# Side-chain substitutions in an antibody against a helix-turn-helix protein

The target is a helix-turn-helix type 11 domain-containing protein from Bacteroidota, possibly just one domain of it: MDELKPLDIAHRFIRRLHCESTGTRGELARHLGITPAWVNTYKNKIEELYKVNIQYCRKRETYFVSEDDRKKLPPPYLE

The starting binder is an antibody Fv: VH: EVQLQQSGPELEKPGASVKISCMASGYTFTNYRMNWVKQSNGKSLEWIGNIYPGNDFKRYNQKFKDKATLTVDKSSSTAYMQLKSLTSEDSAVYYCARFVVLNFGGIDFAYWGQGTSVTVSS VL: DIVMTQSPATLSVTPGDRVSLSCRASQSDDIDVHWYQQKSHESPRLLIKYGESADIPSRFSGSGSGSDFTLSINSVEPEDVGVYYCQNDDSNSTTFGSGTKLEIK

The predicted pose of the binder on its target:
């Protein structure tokens, strides 16, 4: 159970990246059931795994990736 | 014990290139990003960029993207930074560093190399 | 870019004094701040991670949230002379404050 939780959290983060609808770090943390510091950890692990840059748009209050980087991420509902 | 051992001082002329090494020991080199930091005038600290040795993924501060090139040699657990087209503004102490990171095993501490002085004579 | 503003630039104290060093981030919600000490002719040394003391002398403590952060030394010792830096690090964008020099009168 606990070993599958990190994969589930990462996939839920990626799903929201595809939609460009994560919210602020604090809002995303609450949605994912983790602390804000853990959001940074998951961000780093996704970036390292897929070689993408996850950026934050303050105006839109969302994390996002470039169009080119989005192609490197798994599909939003792929297991 | 975590240690980052950097190469020795460099004295160069304008227009030259220099390559600084940083040999890591005491931890799994491929599991942590290696950062590079410039210290000017003995005080100002600027982040240059980092590299993830596990897959060679690199990130640069925009200010330094045309100045610095980061590489690693996994077999020797050594990170490198090359500075090109040197000017007097590149005269500084350069550090390699592993920054604080929160991992599943807890918070991993930061460690810095001893610094490498680069002097560019005018 | 996030600017980390440190104050004061220089702090002259007597051993035994209680001091506070300030670090302010220009933007960002939920800033994570780390503190370093750099003694003369040495590399920076981690003092405070995520605003909490660990594996350092108990006289050092960190506090703050949002955009305002403080490093406190409750009884300065002569070996504490050096420059103190705050750092915001999310591995995408790392910025350091300009430093506070701590010196003994």
């Amino acid at each position: 159970m606990d070993e599958l939780k990190p994969l589930d959290i990462a996939h839920r983060f990626i799903r929201r990246l595809h939609c460009e609808s994560t919210g602020t770090r604090g809002e995303l943390a609450r949605h994912l059931g983790i602390t804000p510091a853990w959001v940074n950890t998951y961000k780093n692990k996704i970036e390292e795994l897929y070689k993408v840059n996850i950026q934050y748009c303050r105006k839109r209050e969302t994390y996002f990736v470039s169009e080119d980087d989005r192609k490197k991420l798994p599909p939003p509902y792929l297991e | 014990e975590v240690q980052l051992q950097q190469s020795g001082p460099e004295l160069e002329k304008p227009g030259a290139s220099v390559k600084i090494s940083c040999m890591a020991s005491g931890y799994t080199f491929t599991n942590y990003r290696m950062n590079w930091v410039k210290q000017s005038n003995g005080k100002s600290l600027e982040w240059i960029g980092n590299i993830y040795p596990g897959n060679d993924f690199k990130r640069y501060n925009q200010k330094f993207k045309d100045k610095a090139t980061l590489t690693v040699d996994k077999s020797s657990s050594t990170a490198y930074m090359q500075l090109k087209s040197l000017t007097s503004e590149d005269s500084a102490v350069y550090y390699c560093a592993r920054f604080v990171v929160l991992n599943f095993g807890g918070i991993d501490f930061a460690y810095w190399g001893q610094g490498t002085s680069v002097t560019v004579s005018s | 870019d996030i600017v980390m503003t440190q104050s004061p630039a220089t702090l002259s104290v007597t051993p035994g004094d209680r001091v506070s060093l300030s670090c302010r981030a220009s933007q960002s919600d939920d800033i994570d701040v780390h503190w370093y000490q750099q003694k003369s002719h040495e590399s920076p040394r981690l003092l405070i991670k995520y605003g909490e003391s660990a594996d350092i002398p108990s006289r050092f403590s960190g506090s703050g949230s949002g955009s305002d952060f403080t490093l406190s030394i409750n009884s300065v010792e002569p070996e504490d002379v050096g420059v103190y830096y705050c750092q915001n690090d999310d591995s995408n964008s790392t910025t350091f404050g300009s430093g506070t020099k701590l010196e003994i009168k």

Numbering is sequential along each chain and follows no antibody scheme. The site is largely helical. The heavy chain meets an acidic pair on the target, Glu47 and Glu48, the neighbouring Lys51 loop, and a hydrophobic patch around Trp38. The light chain reaches target Arg25, Gly26, Pro36 and Ala37.

All structures and effects on binding here are computed from predicted interfaces, and none is measured.

## Light-chain Q27W+T94Y

What happens when two polar residues become aromatic? Predicted binding is greatly improved. In CDR-L1, Gln27 only grazes target Arg58, whereas Trp27 packs against it, a pairing that suits a broad ring and a flat cationic group. Light-chain position 94 has no lasting contact before or after. Elsewhere, light-chain Ser91 gains contacts with target Asn40 and Lys43, and heavy-chain Phe57 with target Glu47. Both substitutions pass into the parent, the best design so far.

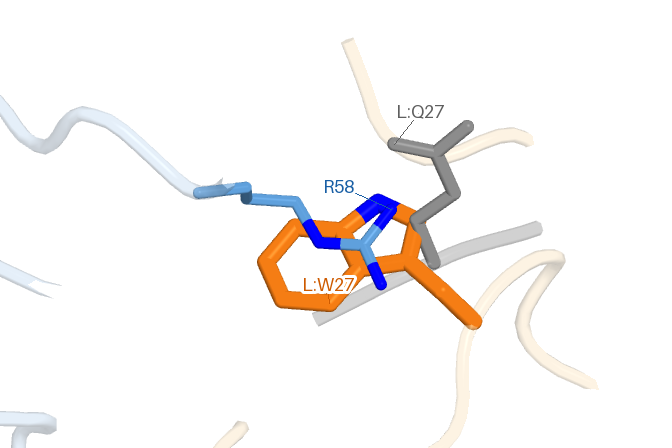
Light-chain Q27W beside target Arg58, with the old side chain gray, the new one orange and the target blue. These views use one predicted model apiece and draw its polar contacts as dashes; some don't hold up in repeat predictions, and the text doesn't count them.

## Heavy-chain V100P

Does a proline in CDR-H3 make a difference? It is predicted to be beneficial and joins the parent. Neither valine nor proline holds a steady contact with the target, so contacts do not explain the gain. Proline may restrict the loop to a useful shape.

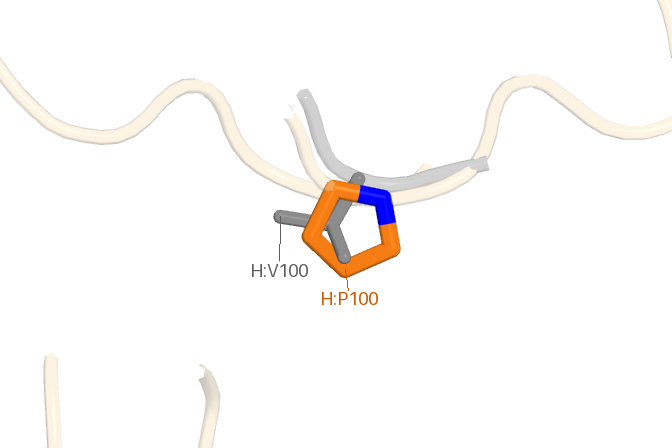
Heavy-chain V100P, with no target residue near enough to draw.

## Heavy-chain R33Q + light-chain N92W

How does giving up a charge while adding a ring play out? The design is far inferior by the score. Heavy-chain Arg33 forms salt bridges with target Glu47 and Glu48, while glutamine merely brushes target Asn44. Light-chain Trp92 trades hydrogen bonds to target Lys43 and Ile54 for packing against Lys43, Tyr56 and Tyr63. The lost charge pairing is a likely cause, though neither substitution is tested alone.

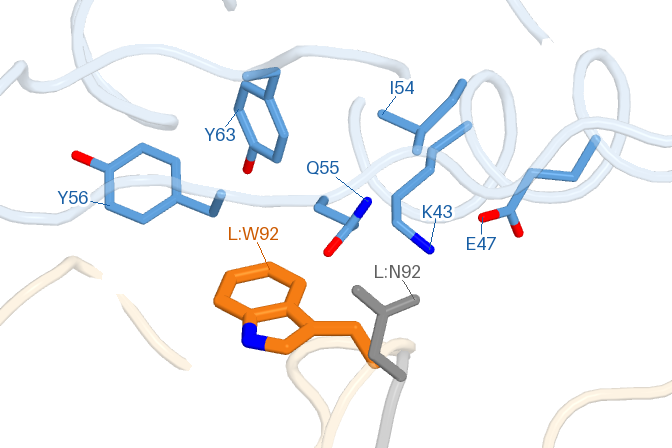
Light-chain N92W among target Lys43, Ile54, Tyr56 and Tyr63.

## Heavy-chain Y52H

What if histidine replaces this CDR-H2 tyrosine? Predicted binding is sharply reduced. Either ring rests against target Glu48, but heavy-chain Arg33 loses its packing against target Asn44 and Glu48 and its hydrogen bond to the Asn44 backbone. Tyrosine may help position that arginine.

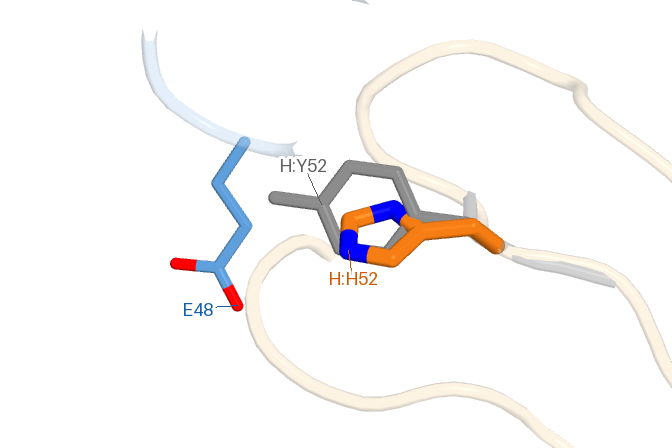
Heavy-chain Y52H beside target Glu48, with the old binder laid onto the new pose.

## Heavy-chain Y52E

And glutamate at the same position? It is predicted to be strongly deleterious. It puts a negative charge next to target Glu48, and heavy-chain Arg33 again stops packing against that residue. Repulsion may contribute, but the histidine result suggests that losing tyrosine is costly in itself.

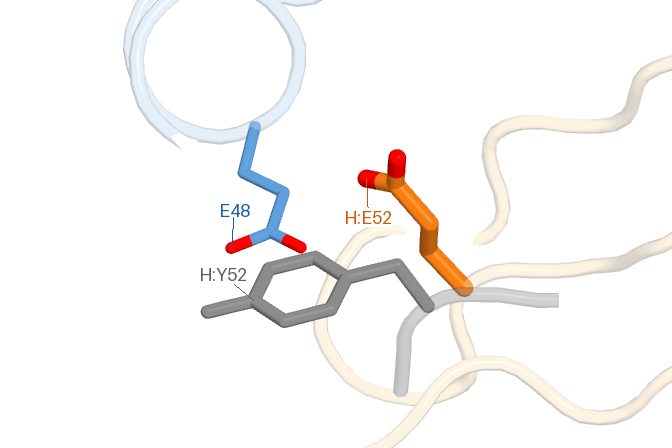
Heavy-chain Y52E beside target Glu48.

## Heavy-chain Y52N+L102F

What follows from removing a ring in CDR-H2 and adding one in CDR-H3? The pair is expected to hurt binding badly. In the parent, heavy-chain Tyr52 lies against target Glu48, and heavy-chain Leu102 against target Ala37 and Trp38. The new design cannot be placed reliably on the target, so its contacts offer no explanation.

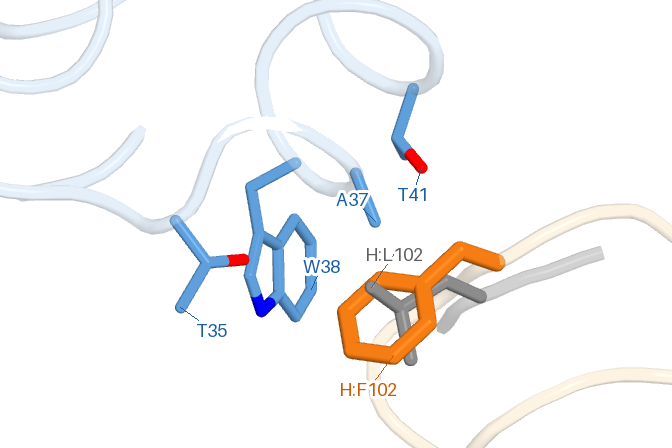
Heavy-chain L102F with target Thr35, Ala37, Trp38 and Thr41.

## Heavy-chain R59I + light-chain I31W

Suppose an arginine becomes hydrophobic and CDR-L1 gains another tryptophan: which way does the prediction move? The pair is predicted to boost binding, and this design becomes the parent.

Heavy-chain Arg59 forms a salt bridge with target Glu47 and a hydrogen bond with Asn53, but also sits near the target's positive Lys43. Isoleucine only skims the surface. Light-chain Trp31 packs against target Arg25, which Ile31 hardly reaches. Light-chain Trp27 and Asp29 gain contacts with target Tyr56 and Thr24, respectively, although light-chain Asp32 loses its salt bridge to target Arg25. Relieved repulsion, new packing or both may outweigh the lost bonds.

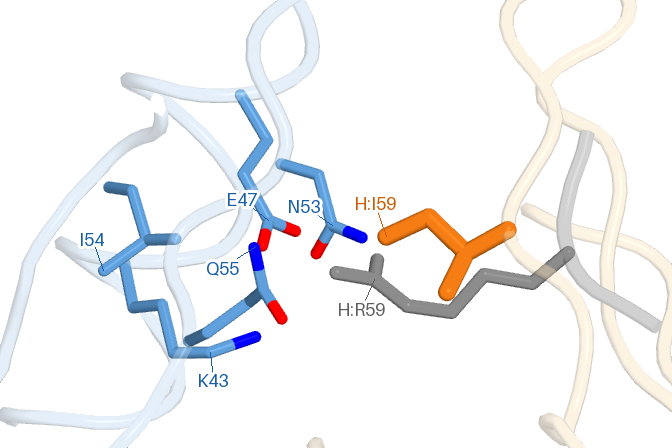
Heavy-chain R59I near target Lys43, Glu47 and Asn53.

## Heavy-chain V101T + light-chain D30N

What do two substitutions that preserve size do? Predicted binding is essentially unchanged, and the parent stays. Heavy-chain position 101 gives up faint contacts with target Thr41 and Asn44. Light-chain Asn30 loses the salt bridge to target Arg30 but keeps the backbone hydrogen bond to Arg25 and the packing against Pro36. That salt bridge appears dispensable here.

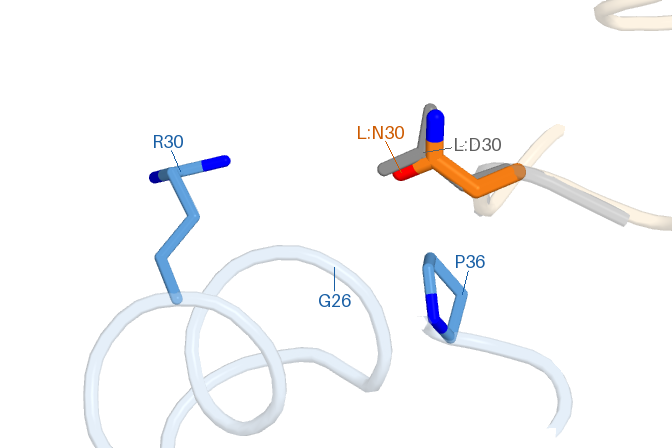
Light-chain D30N with target Gly26, Arg30 and Pro36.

## Heavy-chain F57K + light-chain W27Q

How does the interface respond when two aromatics become polar? Predicted binding is greatly reduced, and no trustworthy pose emerges. In the parent, heavy-chain Phe57 covers target Glu47, Lys51, Val52 and Asn53, while light-chain Trp27 lies against target Tyr56 and Arg58. Lysine may be a poor replacement for a flat ring, especially beside target Lys51.

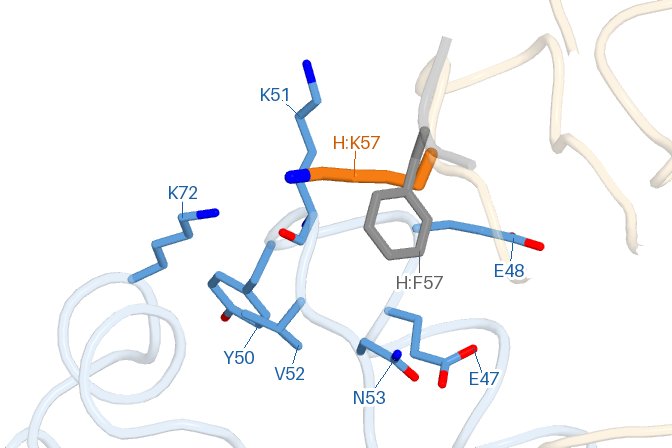
Heavy-chain F57K near target Glu47, Lys51, Val52 and Asn53, with the variant laid onto the parent's pose.

## Heavy-chain V101T + light-chain W27Q

What if that glutamine comes with the CDR-H3 threonine instead? This design is inferior to the parent by the score. Light-chain Gln27 still touches target Arg58 but loses Tyr56, and light-chain Asp29 lets go of target Thr24. Heavy-chain Thr101 has no stable contact and already appears in a neutral pair, so suspicion falls on the missing tryptophan.

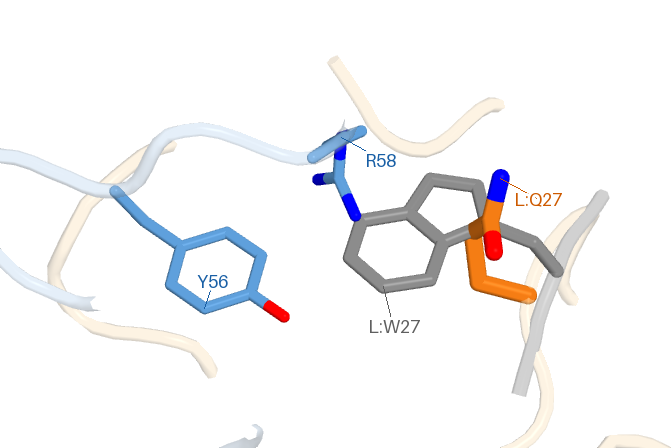
Light-chain W27Q with target Tyr56 and Arg58.

## Heavy-chain N55T+I59L

Do two conservative changes in CDR-H2 matter? They are predicted to diminish binding severely, leaving the pose uncertain. Heavy-chain Asn55 hydrogen-bonds to the backbone of target Glu48 and, through its own backbone, to target Lys51. Heavy-chain Ile59 scarcely meets the target, which makes the loss of asparagine the likelier cause.

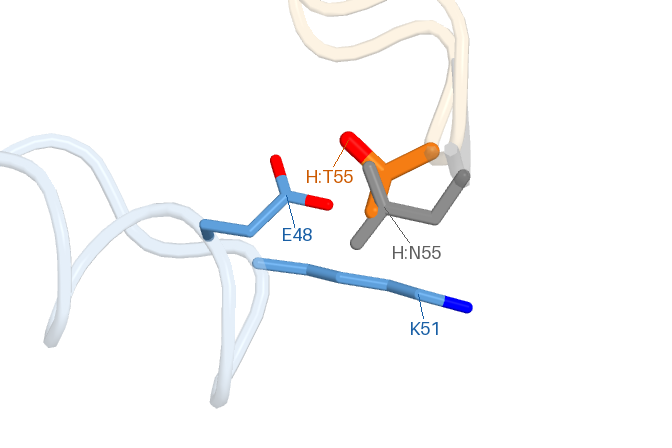
Heavy-chain N55T with target Glu48 and Lys51.

## Heavy-chain Y52A + light-chain N92M

What comes of trimming the tyrosine and placing methionine in CDR-L3? The result is far inferior by the score. Heavy-chain Ala52 still touches target Glu48, though with a much smaller side chain. Light-chain Met92 packs against target Lys43, Gln55 and Tyr56, but light-chain positions 91 and 92 both lose their hydrogen bonds to that lysine. Either substitution could be responsible.

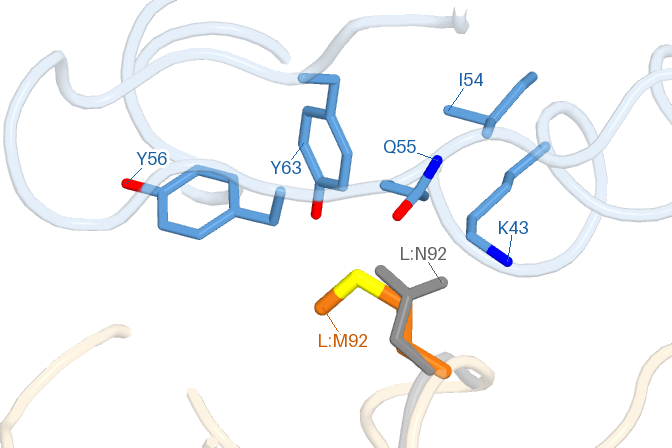
Light-chain N92M among target Lys43, Gln55 and Tyr56.

## Heavy-chain Y52W + light-chain D29R

How about a larger ring together with a charge reversal? The pair is predicted to be highly deleterious, and the complex cannot be modelled confidently. In the parent, light-chain Asp29 hydrogen-bonds to target Thr24 and the backbone of Arg25 and Gly26. Arginine cannot accept such bonds and would bring positive charge toward target Arg25. Tryptophan may also fit poorly against target Glu48, and the two effects cannot be separated.

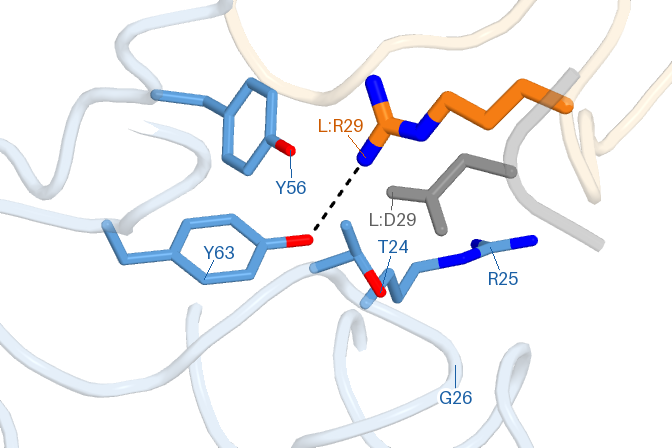
Light-chain D29R near target Thr24, Arg25 and Gly26.

## Light-chain W27Q

What does the return to glutamine do alone? It is expected to hurt binding. Light-chain Gln27 gains a hydrogen bond to target Arg58 but loses Tyr56. Light-chain Asp29 forms a salt bridge with target Arg58 while giving up hydrogen bonds to Thr24 and Arg25. This isolates a benefit of tryptophan, whose broad packing the new polar bonds apparently cannot replace. It also suggests that heavy-chain F57K adds to the larger loss seen when the two are combined.

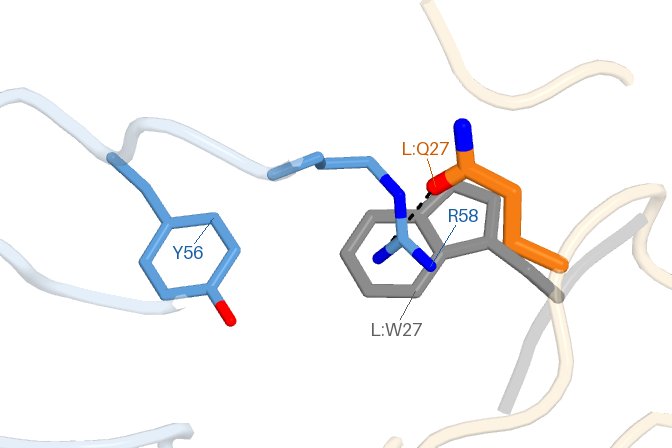
Light-chain W27Q beside target Tyr56 and Arg58.

## Heavy-chain N55H

What is the effect of histidine in place of this asparagine? Predicted binding is greatly reduced, with no dependable pose to inspect. Since the design with threonine here also fares badly, the contacts with target Glu48 and Lys51 probably depend on asparagine's particular geometry.

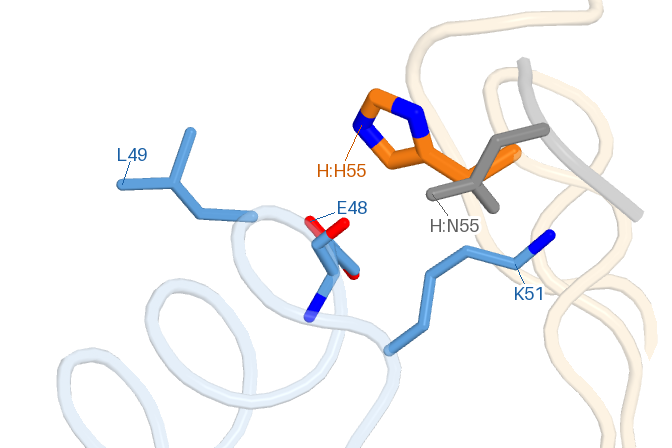
Heavy-chain N55H near target Glu48, Leu49 and Lys51, with the variant laid onto the parent's pose.

## What the predictions favor

The best design carries heavy-chain V100P+R59I and light-chain Q27W+I31W+T94Y. It is far superior to the start by the score, and its interface is predicted with confidence.

Its sequence is: VH: EVQLQQSGPELEKPGASVKISCMASGYTFTNYRMNWVKQSNGKSLEWIGNIYPGNDFKIYNQKFKDKATLTVDKSSSTAYMQLKSLTSEDSAVYYCARFPVLNFGGIDFAYWGQGTSVTVSS VL: DIVMTQSPATLSVTPGDRVSLSCRASWSDDWDVHWYQQKSHESPRLLIKYGESADIPSRFSGSGSGSDFTLSINSVEPEDVGVYYCQNDDSNSYTFGSGTKLEIK

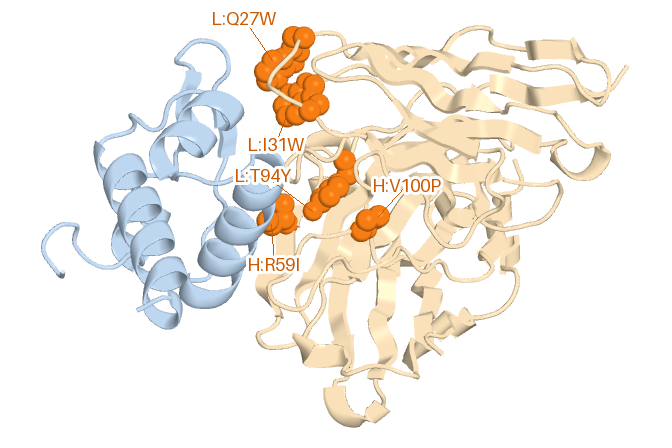
The final complex, with the target pale blue, the binder pale orange and side chains that differ from the start as orange spheres.

On the heavy chain, the predictions favor a closely fitted group around target Glu47, Glu48 and Lys51: positive Arg33, aromatic Tyr52 and Phe57, and hydrogen-bonding Asn55. Single substitutions support Tyr52 and Asn55, while the evidence for the other two comes from pairs. Proline is favored at heavy-chain position 100, near the hydrophobic Leu102 and Phe104 that cover target Trp38.

On the light chain, they favor tryptophans against the target's arginines: Trp27 on target Arg58 and, less certainly, Trp31 on target Arg25, a gain seen only together with heavy-chain Ile59. The best design also keeps small polar residues at light-chain positions 29, 91 and 92 for hydrogen bonds around target Thr24 and Lys43.

The predictions argue against replacing heavy-chain Tyr52 or Asn55, even with similar residues, and against returning light-chain Trp27 to glutamine. More tentatively, they disfavor removing the charge at heavy-chain position 33, reversing it at light-chain position 29, or adding hydrophobic bulk at light-chain position 92.